# Mutating a minibinder against a phage head closure protein

The target is a phage head closure protein from Clostridium.

Target sequence: MNCRSYKHKVIIKRPNGVIKNEDGLPVPNYEEILTCRARISNTSGKEINFANGEGSVITTRFYIRYIRDLKLTNEDILIYNGNQFNIIYCSNIKEENKEYEIVGEYNG

Starting binder sequence: DENLEFLKALLPLIKKAEKNAKYYFLAKNAFRYYYLREKRLSPEARRFFRKVKREYRRLRRKYSSKRGRRLLREVRNQ

The two are predicted to dock like this:
């Protein structure tokens, strides 16, 4: 029986300082903090306020199983299929300790 | 001041991104890192960051236009 909970591999990373990439350009030093499986829902055109005070962007929603004591912030990023997303927020759906909703903005 | 050195390098990166959308996401990432940590910067780095914020806002306005969004979509689809 096919389960609709088949999940895409995602990697969540946390910045620790800034380094120079192979071109000598400044980039945040992202370190992996979690690899897990996610369900993905694409959302276009929705406006969301960003921590940098800038306006609306197209978002993608990722759903992962609840993990005790996990605290993701808008400093963290999510990698999916080689693409980087800024985490705008992460919420415990209905506070039921079953699933997190992670809202991501494409960022390379 | 290590942050100041990286912020000084961020200005040329923003200029590159004005001319080539491929660099926009790199500039955005570096800018976001310091924007979220602005209160932790030294007074000198924070003063310099005001200049970086001004230049980044110009960059963002460019890529918010219809043509700018098309260029970013092309980079995303590579």
């Amino acid at each position: 029986m096919n389960c609709r909970s088949y999940k895409h591999k995602v990697i969540i990373k946390r910045p620790n300082g800034v380094i120079k990439n192979e071109d000598g350009l400044p980039v945040p030093n992202y370190e992996e903090i979690l690899t897990c499986r996610a369900r993905i829902s694409n959302t276009s055109g929705k406006e969301i306020n960003f921590a940098n005070g800038e306006g609306s962007v197209i978002t993608t929603r990722f759903y992962i199983r609840y993990i005790r004591d996990l605290k993701l912030t808008n400093e963290d990023i999510l990698i999916y299929n080689g693409n980087q997303f800024n985490i705008i927020y992460c919420s415990n759906i209905k506070e039921e300790n079953k699933e997190y909703e992670i809202v991501g903005e494409y960022n390379g | 001041d290590e942050n100041l050195e990286f912020l000084k390098a961020l200005l040329p990166l923003i200029k590159k991104a004005e001319k080539n959308a491929k660099y926009y996401f790199l500039a955005k990432n570096a800018f976001r890192y310091y924007y979220l940590r602005e209160k932790r910067l030294s007074p000198e780095a924070r003063r310099f960051f005001r200049k970086v914020k001004r230049e980044y806002r110009r960059l963002r306005r460019k890529y918010s236009s219809k043509r700018g969004r098309r260029l970013l979509r092309e980079v995303r689809n590579q």

All structures and binding changes here are computed rather than measured, and reflect how a structure prediction model rates each variant's interface.

## K28R

Problem: What happens when the binder's Lys28, in helix 2, becomes arginine?

Solution: Predicted binding is essentially unchanged, so the starting design remains the reference. Lysine forms a salt bridge with target Glu105 and touches Asn107. Arginine keeps the bridge and adds hydrogen bonds to target Asn107 and the Tyr106 backbone, with no evident benefit.

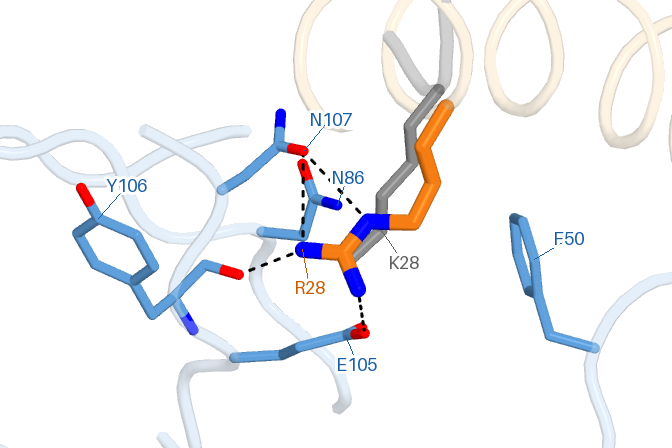
K28R near target Glu105, Tyr106 and Asn107, with the old side chain gray, the new one orange and target residues blue. These views use one predicted model apiece and draw its polar contacts as dashes; the discussion ignores those that don't recur across predictions.

## Y33W

Problem: How does tryptophan fare in place of the binder's Tyr33, in helix 2?

Solution: Y33W is expected to hurt and is dropped. Tyrosine lies against target Pro15, Gly17, Val18 and Pro28 and hydrogen-bonds to the Gly17 backbone. Tryptophan cannot be placed reliably, perhaps because it is bulkier and lacks the hydroxyl.

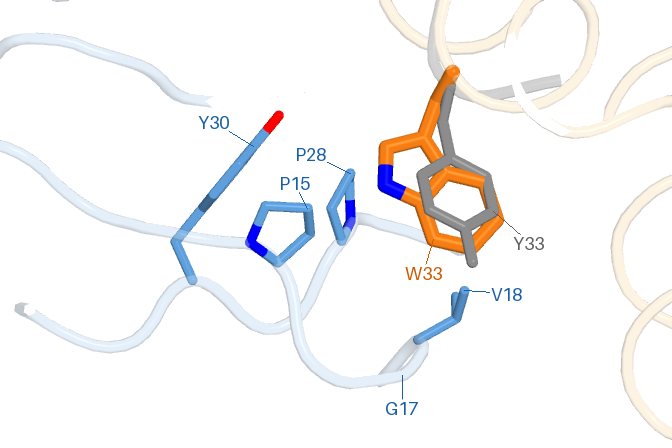
Y33W beside target Pro15, Gly17, Val18 and Pro28.

## A9Q

Problem: What follows when the binder's small Ala9, in helix 1, becomes glutamine?

Solution: The variant scores level with the reference, and alanine stays. Both residues touch target Pro26, and the longer polar side chain finds no additional partner.

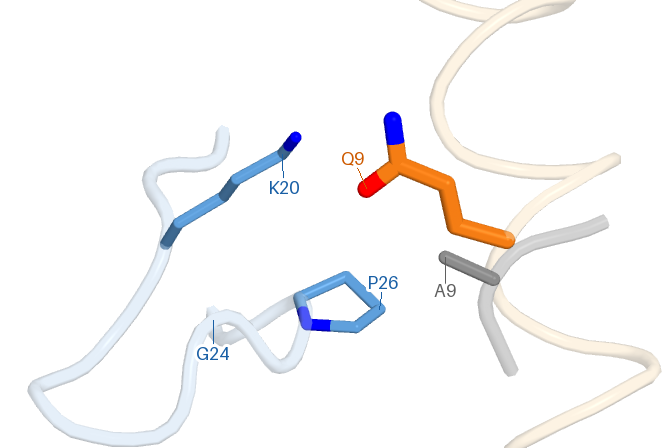
A9Q near target Lys20, Gly24 and Pro26.

## Y35N

Problem: What is the effect of exchanging the binder's Tyr35, in helix 2, for asparagine?

Solution: Predicted binding is about the same, so the reference stands. Tyrosine rests on target Ala51 and Asn52 and hydrogen-bonds to their backbone. Asparagine makes no lasting contact, which suggests that those interactions contribute little.

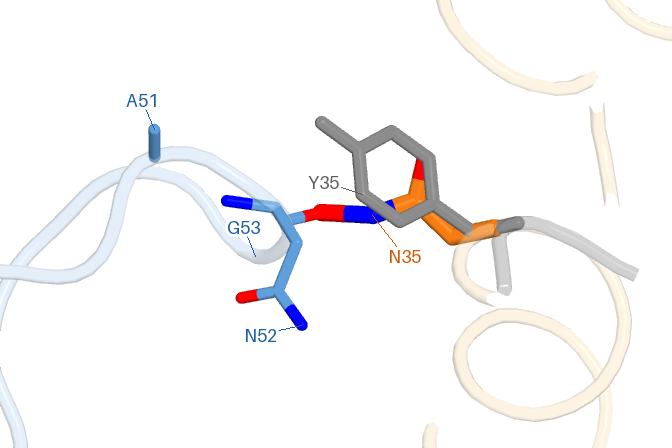
Y35N with target Ala51, Asn52 and Gly53.

## L13F, K28H and R37L

Problem: How does the binder respond to L13F in helix 1 together with K28H and R37L in helix 2?

Solution: Predicted binding is reduced, and none is kept. In the reference, Leu13 touches target Leu25 and Pro26, while Lys28 and Arg37 form salt bridges with target Glu105 and Glu75, respectively. Losing those charge pairs could matter, but the variant's modelled arrangement is uncertain and no single mutation can be blamed.

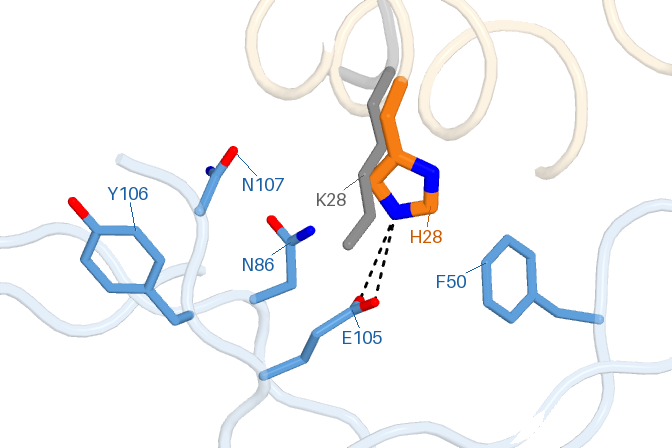
K28H near target Glu105, Tyr106 and Asn107.

## Y35H

Problem: What does histidine, a smaller ring, do in place of the binder's Tyr35?

Solution: Y35H scores alongside the reference and is not adopted. Like asparagine, histidine gives up the contacts with target Ala51 and Asn52 at no apparent cost.

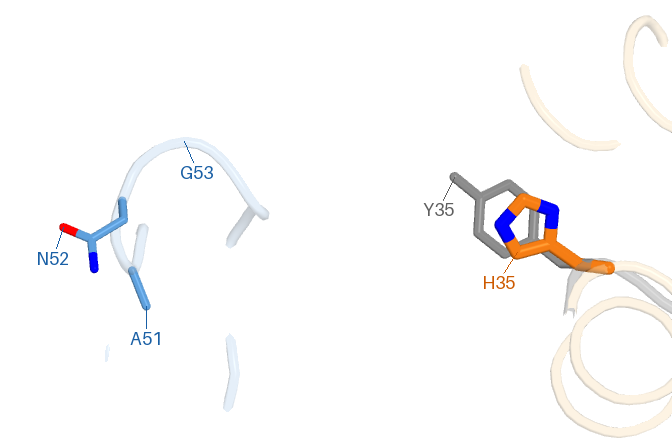
Y35H with target Ala51, Asn52 and Gly53.

## F6M

Problem: How does methionine compare with the binder's Phe6, in helix 1?

Solution: F6M is predicted to boost binding greatly, and this variant becomes the reference. Phenylalanine contacts target Val18, Ile19, Lys20 and Pro26. Methionine keeps all but Pro26, and binder Lys16 now reaches target Leu25. A flexible hydrophobic chain may fit these strands more comfortably than a rigid ring, though the contacts alone do not explain so large a gain.

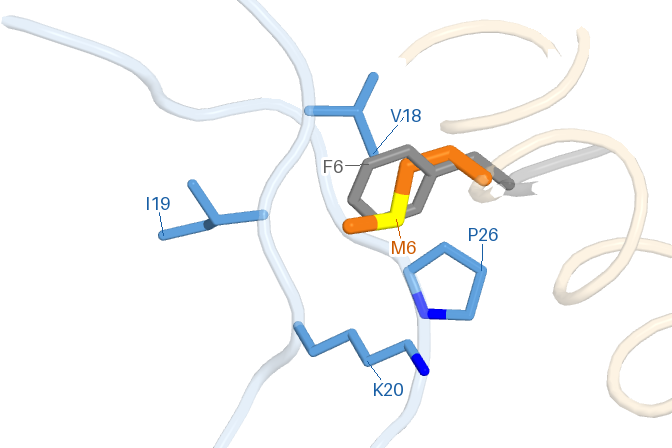
F6M beside target Val18, Ile19, Lys20 and Pro26.

## Y33H, Y35R and L36V

Problem: What comes of combining Y33H, Y35R and L36V in the binder's helix 2?

Solution: The variant scores far below the reference and is discarded. Beforehand, Tyr33 sits on the target strand around Gly17, Tyr35 meets target Asn52, and Leu36 covers target Asn74 and Glu75. The replacements cannot be positioned with confidence. Since position 35 tolerates other changes, the smaller side chains at 33 and 36 are likelier causes, though neither is tested alone.

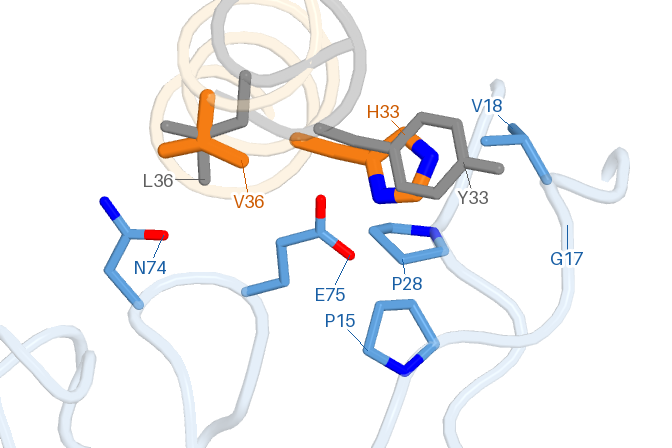
Y33H and L36V with target Pro15, Gly17, Val18, Pro28, Asn74 and Glu75.

## A30V

Problem: What happens when the binder's Ala30, in helix 2, becomes valine?

Solution: Predicted binding is improved, and A30V joins F6M in the reference. Alanine only grazes target Pro26 and Pro28, whereas valine settles against both and Val27. Its extra methyl groups appear to fill a small hydrophobic gap, outweighing the lost contact between binder Tyr33 and target Pro28.

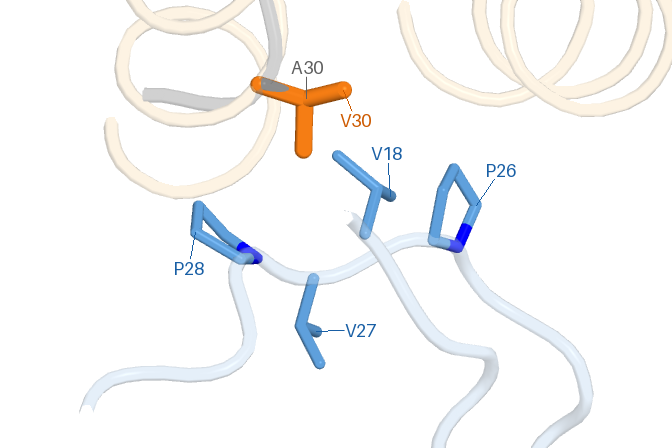
A30V beside target Pro26, Val27 and Pro28.

## L13F

Problem: How does L13F, in the binder's helix 1, fare as a single mutation?

Solution: It is predicted to diminish binding sharply, so leucine stays. Leucine touches target Leu25 and Pro26, but phenylalanine touches only Leu25. Binder Met6 trades target Ile19 and Lys20 for Pro26, and binder Lys16 loses target Leu25. Although binder Tyr33 regains target Pro28, the larger ring seems to disturb the fit of helix 1.

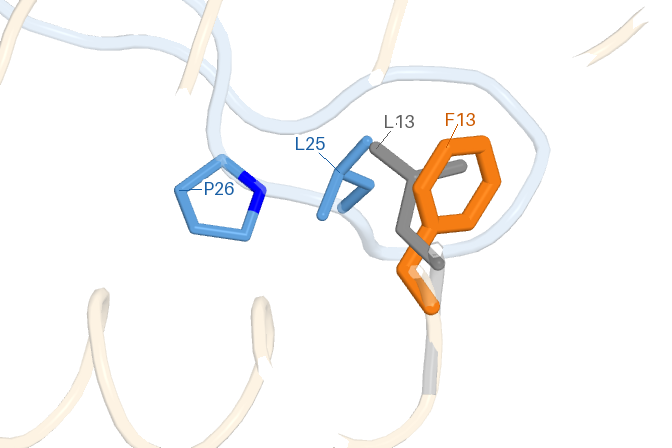
L13F next to target Leu25 and Pro26.

## Y35D

Problem: What does a negatively charged aspartate do in place of the binder's Tyr35?

Solution: Predicted binding hardly moves, and the reference is retained. Tyrosine's contact and backbone hydrogen bond with target Asn52 disappear, again suggesting that they are dispensable.

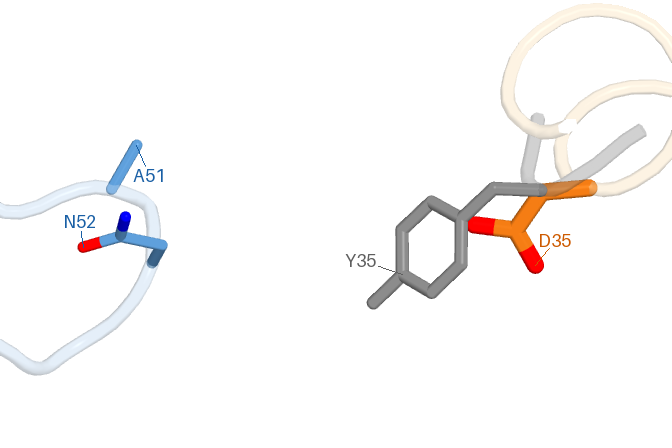
Y35D with target Ala51 and Asn52.

## R60Y

Problem: What is the effect of turning the binder's Arg60, in helix 3, into tyrosine?

Solution: R60Y is expected to make little difference and is left out. Arginine leans on target Glu54, while tyrosine only brushes Glu54 and Gly55, so this contact probably bears little of the load.

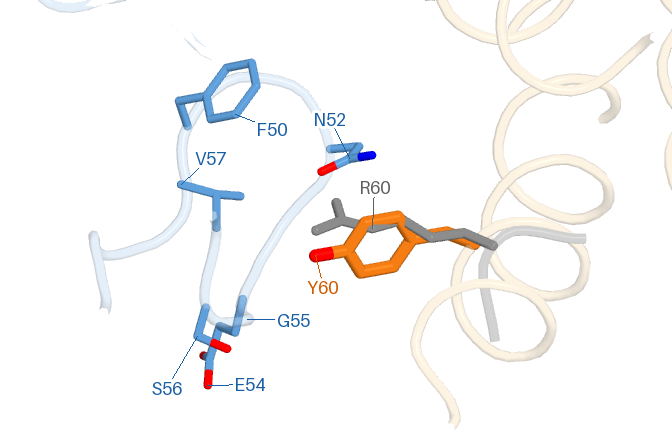
R60Y near target Glu54 and Gly55.

## Y23F, N29V and R37W

Problem: How do Y23F, N29V and R37W act together in the binder's helix 2?

Solution: Predicted binding is greatly reduced, and the set is dropped. Phe23 preserves tyrosine's contact with target Leu25. Val29 still touches target Pro28 and adds Tyr30, but loses asparagine's hydrogen bond to target Asn107. Trp37 stays against target Glu75 without arginine's salt bridge. The missing polar interactions may explain the fall, but their shares cannot be separated.

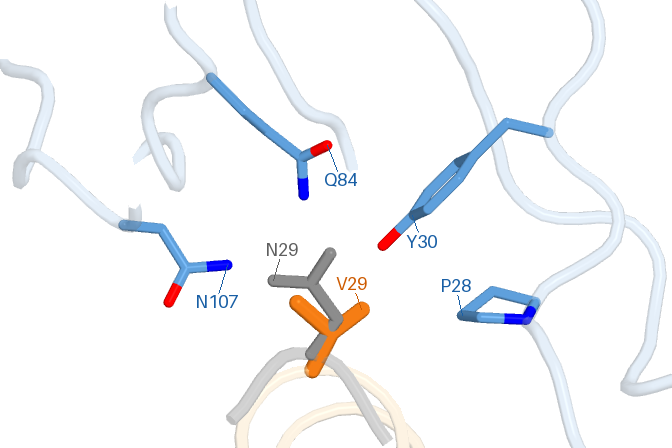
N29V among target Pro28, Tyr30, Gln84 and Asn107.

## N29D, K39E and L71E

Problem: What follows when the binder takes on acidic residues through N29D and K39E in helix 2 and L71E in helix 4?

Solution: The variant scores above the reference and replaces it. Asp29 keeps asparagine's contact with target Pro28, also touches Tyr30, and exchanges the hydrogen bond to target Asn107 for bonds to Tyr30 and Gln84, both suitable donors for a carboxylate. Binder positions 39 and 71 have no persistent target partner before or after. N29D is therefore the most visible explanation, but the other mutations could contribute, for example through overall charge.

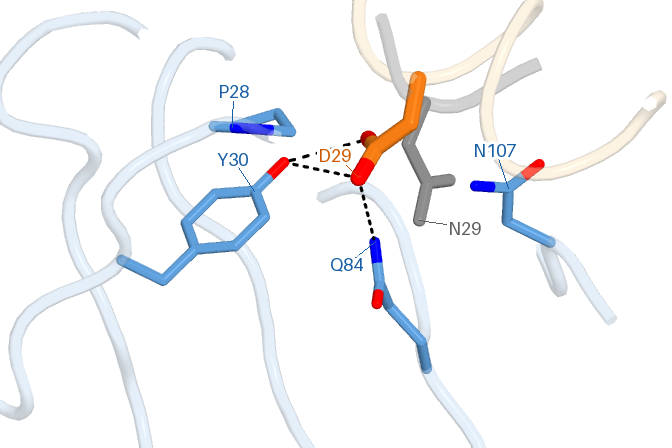
N29D among target Pro28, Tyr30, Gln84 and Asn107.

## S64A

Problem: What happens when the binder's Ser64, in helix 3, becomes alanine?

Solution: Predicted binding is effectively unchanged, and serine stays. Neither residue engages the target consistently. Binder Met6 loses touch with target Ile19, apparently without consequence.

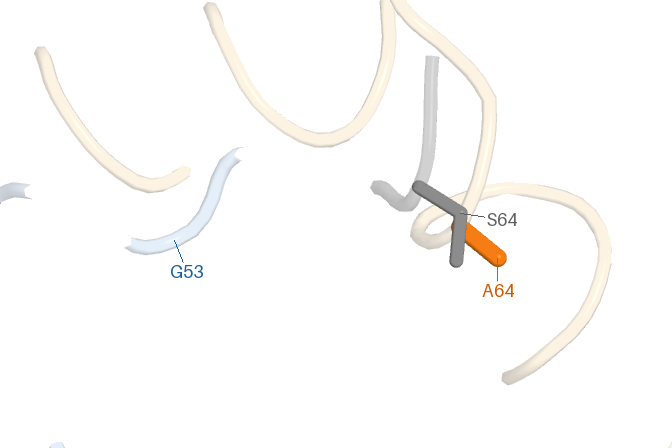
S64A with target Gly53.

## V30L, L36N and R40K

Problem: How does the binder fare with V30L, L36N and R40K, all in helix 2?

Solution: The combination is expected to hurt badly and is not kept. Leu30 holds target Pro26 and reaches Val18, but gives up valine's contacts with Val27 and Pro28. Asn36 stays on target Asn74 and Glu75, adding a hydrogen bond to the Asn74 backbone, while Lys40 loses arginine's salt bridge to target Glu75. The binder shifts, and its Met6 and Ala9 lose contacts too. Crowding at position 30 and the missing bridge are plausible causes, though neither is isolated.

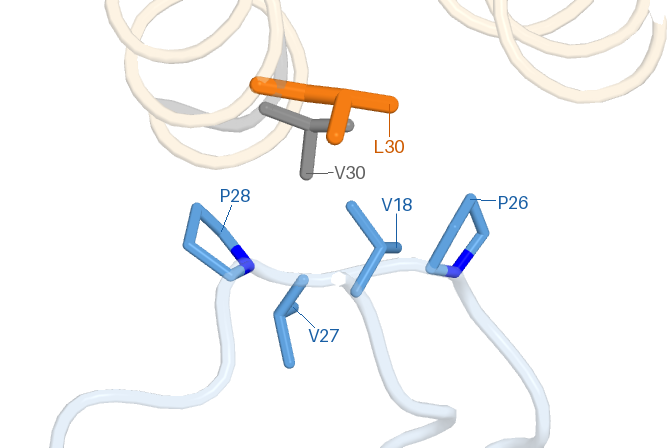
V30L beside target Val18, Pro26, Val27 and Pro28.

## The resulting design

The best design carries F6M, N29D, A30V, K39E and L71E. It scores far above the starting binder, and its interface is predicted with confidence.

Final binder sequence: DENLEMLKALLPLIKKAEKNAKYYFLAKDVFRYYYLREERLSPEARRFFRKVKREYRRLRRKYSSKRGRRELREVRNQ

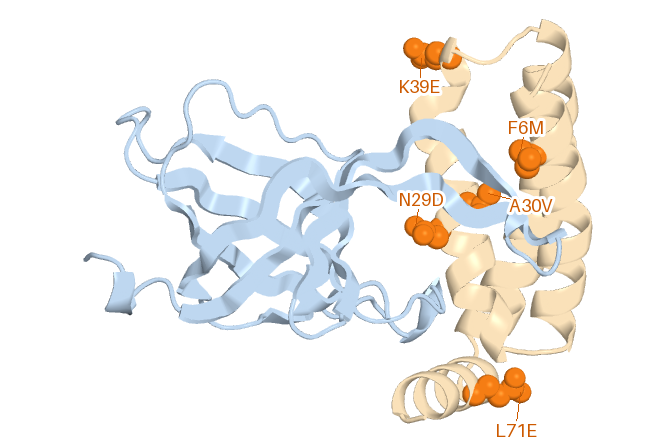
The final complex, with the target pale blue, the binder pale orange and the side chains that differ from the start as orange spheres.

## What this target wants from a binder

The predictions favor moderately sized hydrophobic side chains against the target strands spanning Val18 to Lys20 and Leu25 to Pro28. On the binder, that means methionine at 6, leucine at 13 and valine at 30. Nearby, they favor tyrosine at 33, which combines ring packing with a hydrogen bond to the target's Gly17 backbone.

Polar partners complete the modelled interface. Binder Asp29 hydrogen-bonds to target Tyr30 and Gln84, and binder Arg37 and Arg40 pair with target Glu75, which binder Leu36 also covers. Support for these choices is less direct because it comes from combined mutations. Binder positions 9, 35, 60 and 64 accept the single replacements tried, and position 28 takes lysine or arginine.

The predictions argue against phenylalanine at 6 or 13, tryptophan at 33, and combinations that remove a salt bridge to target Glu75.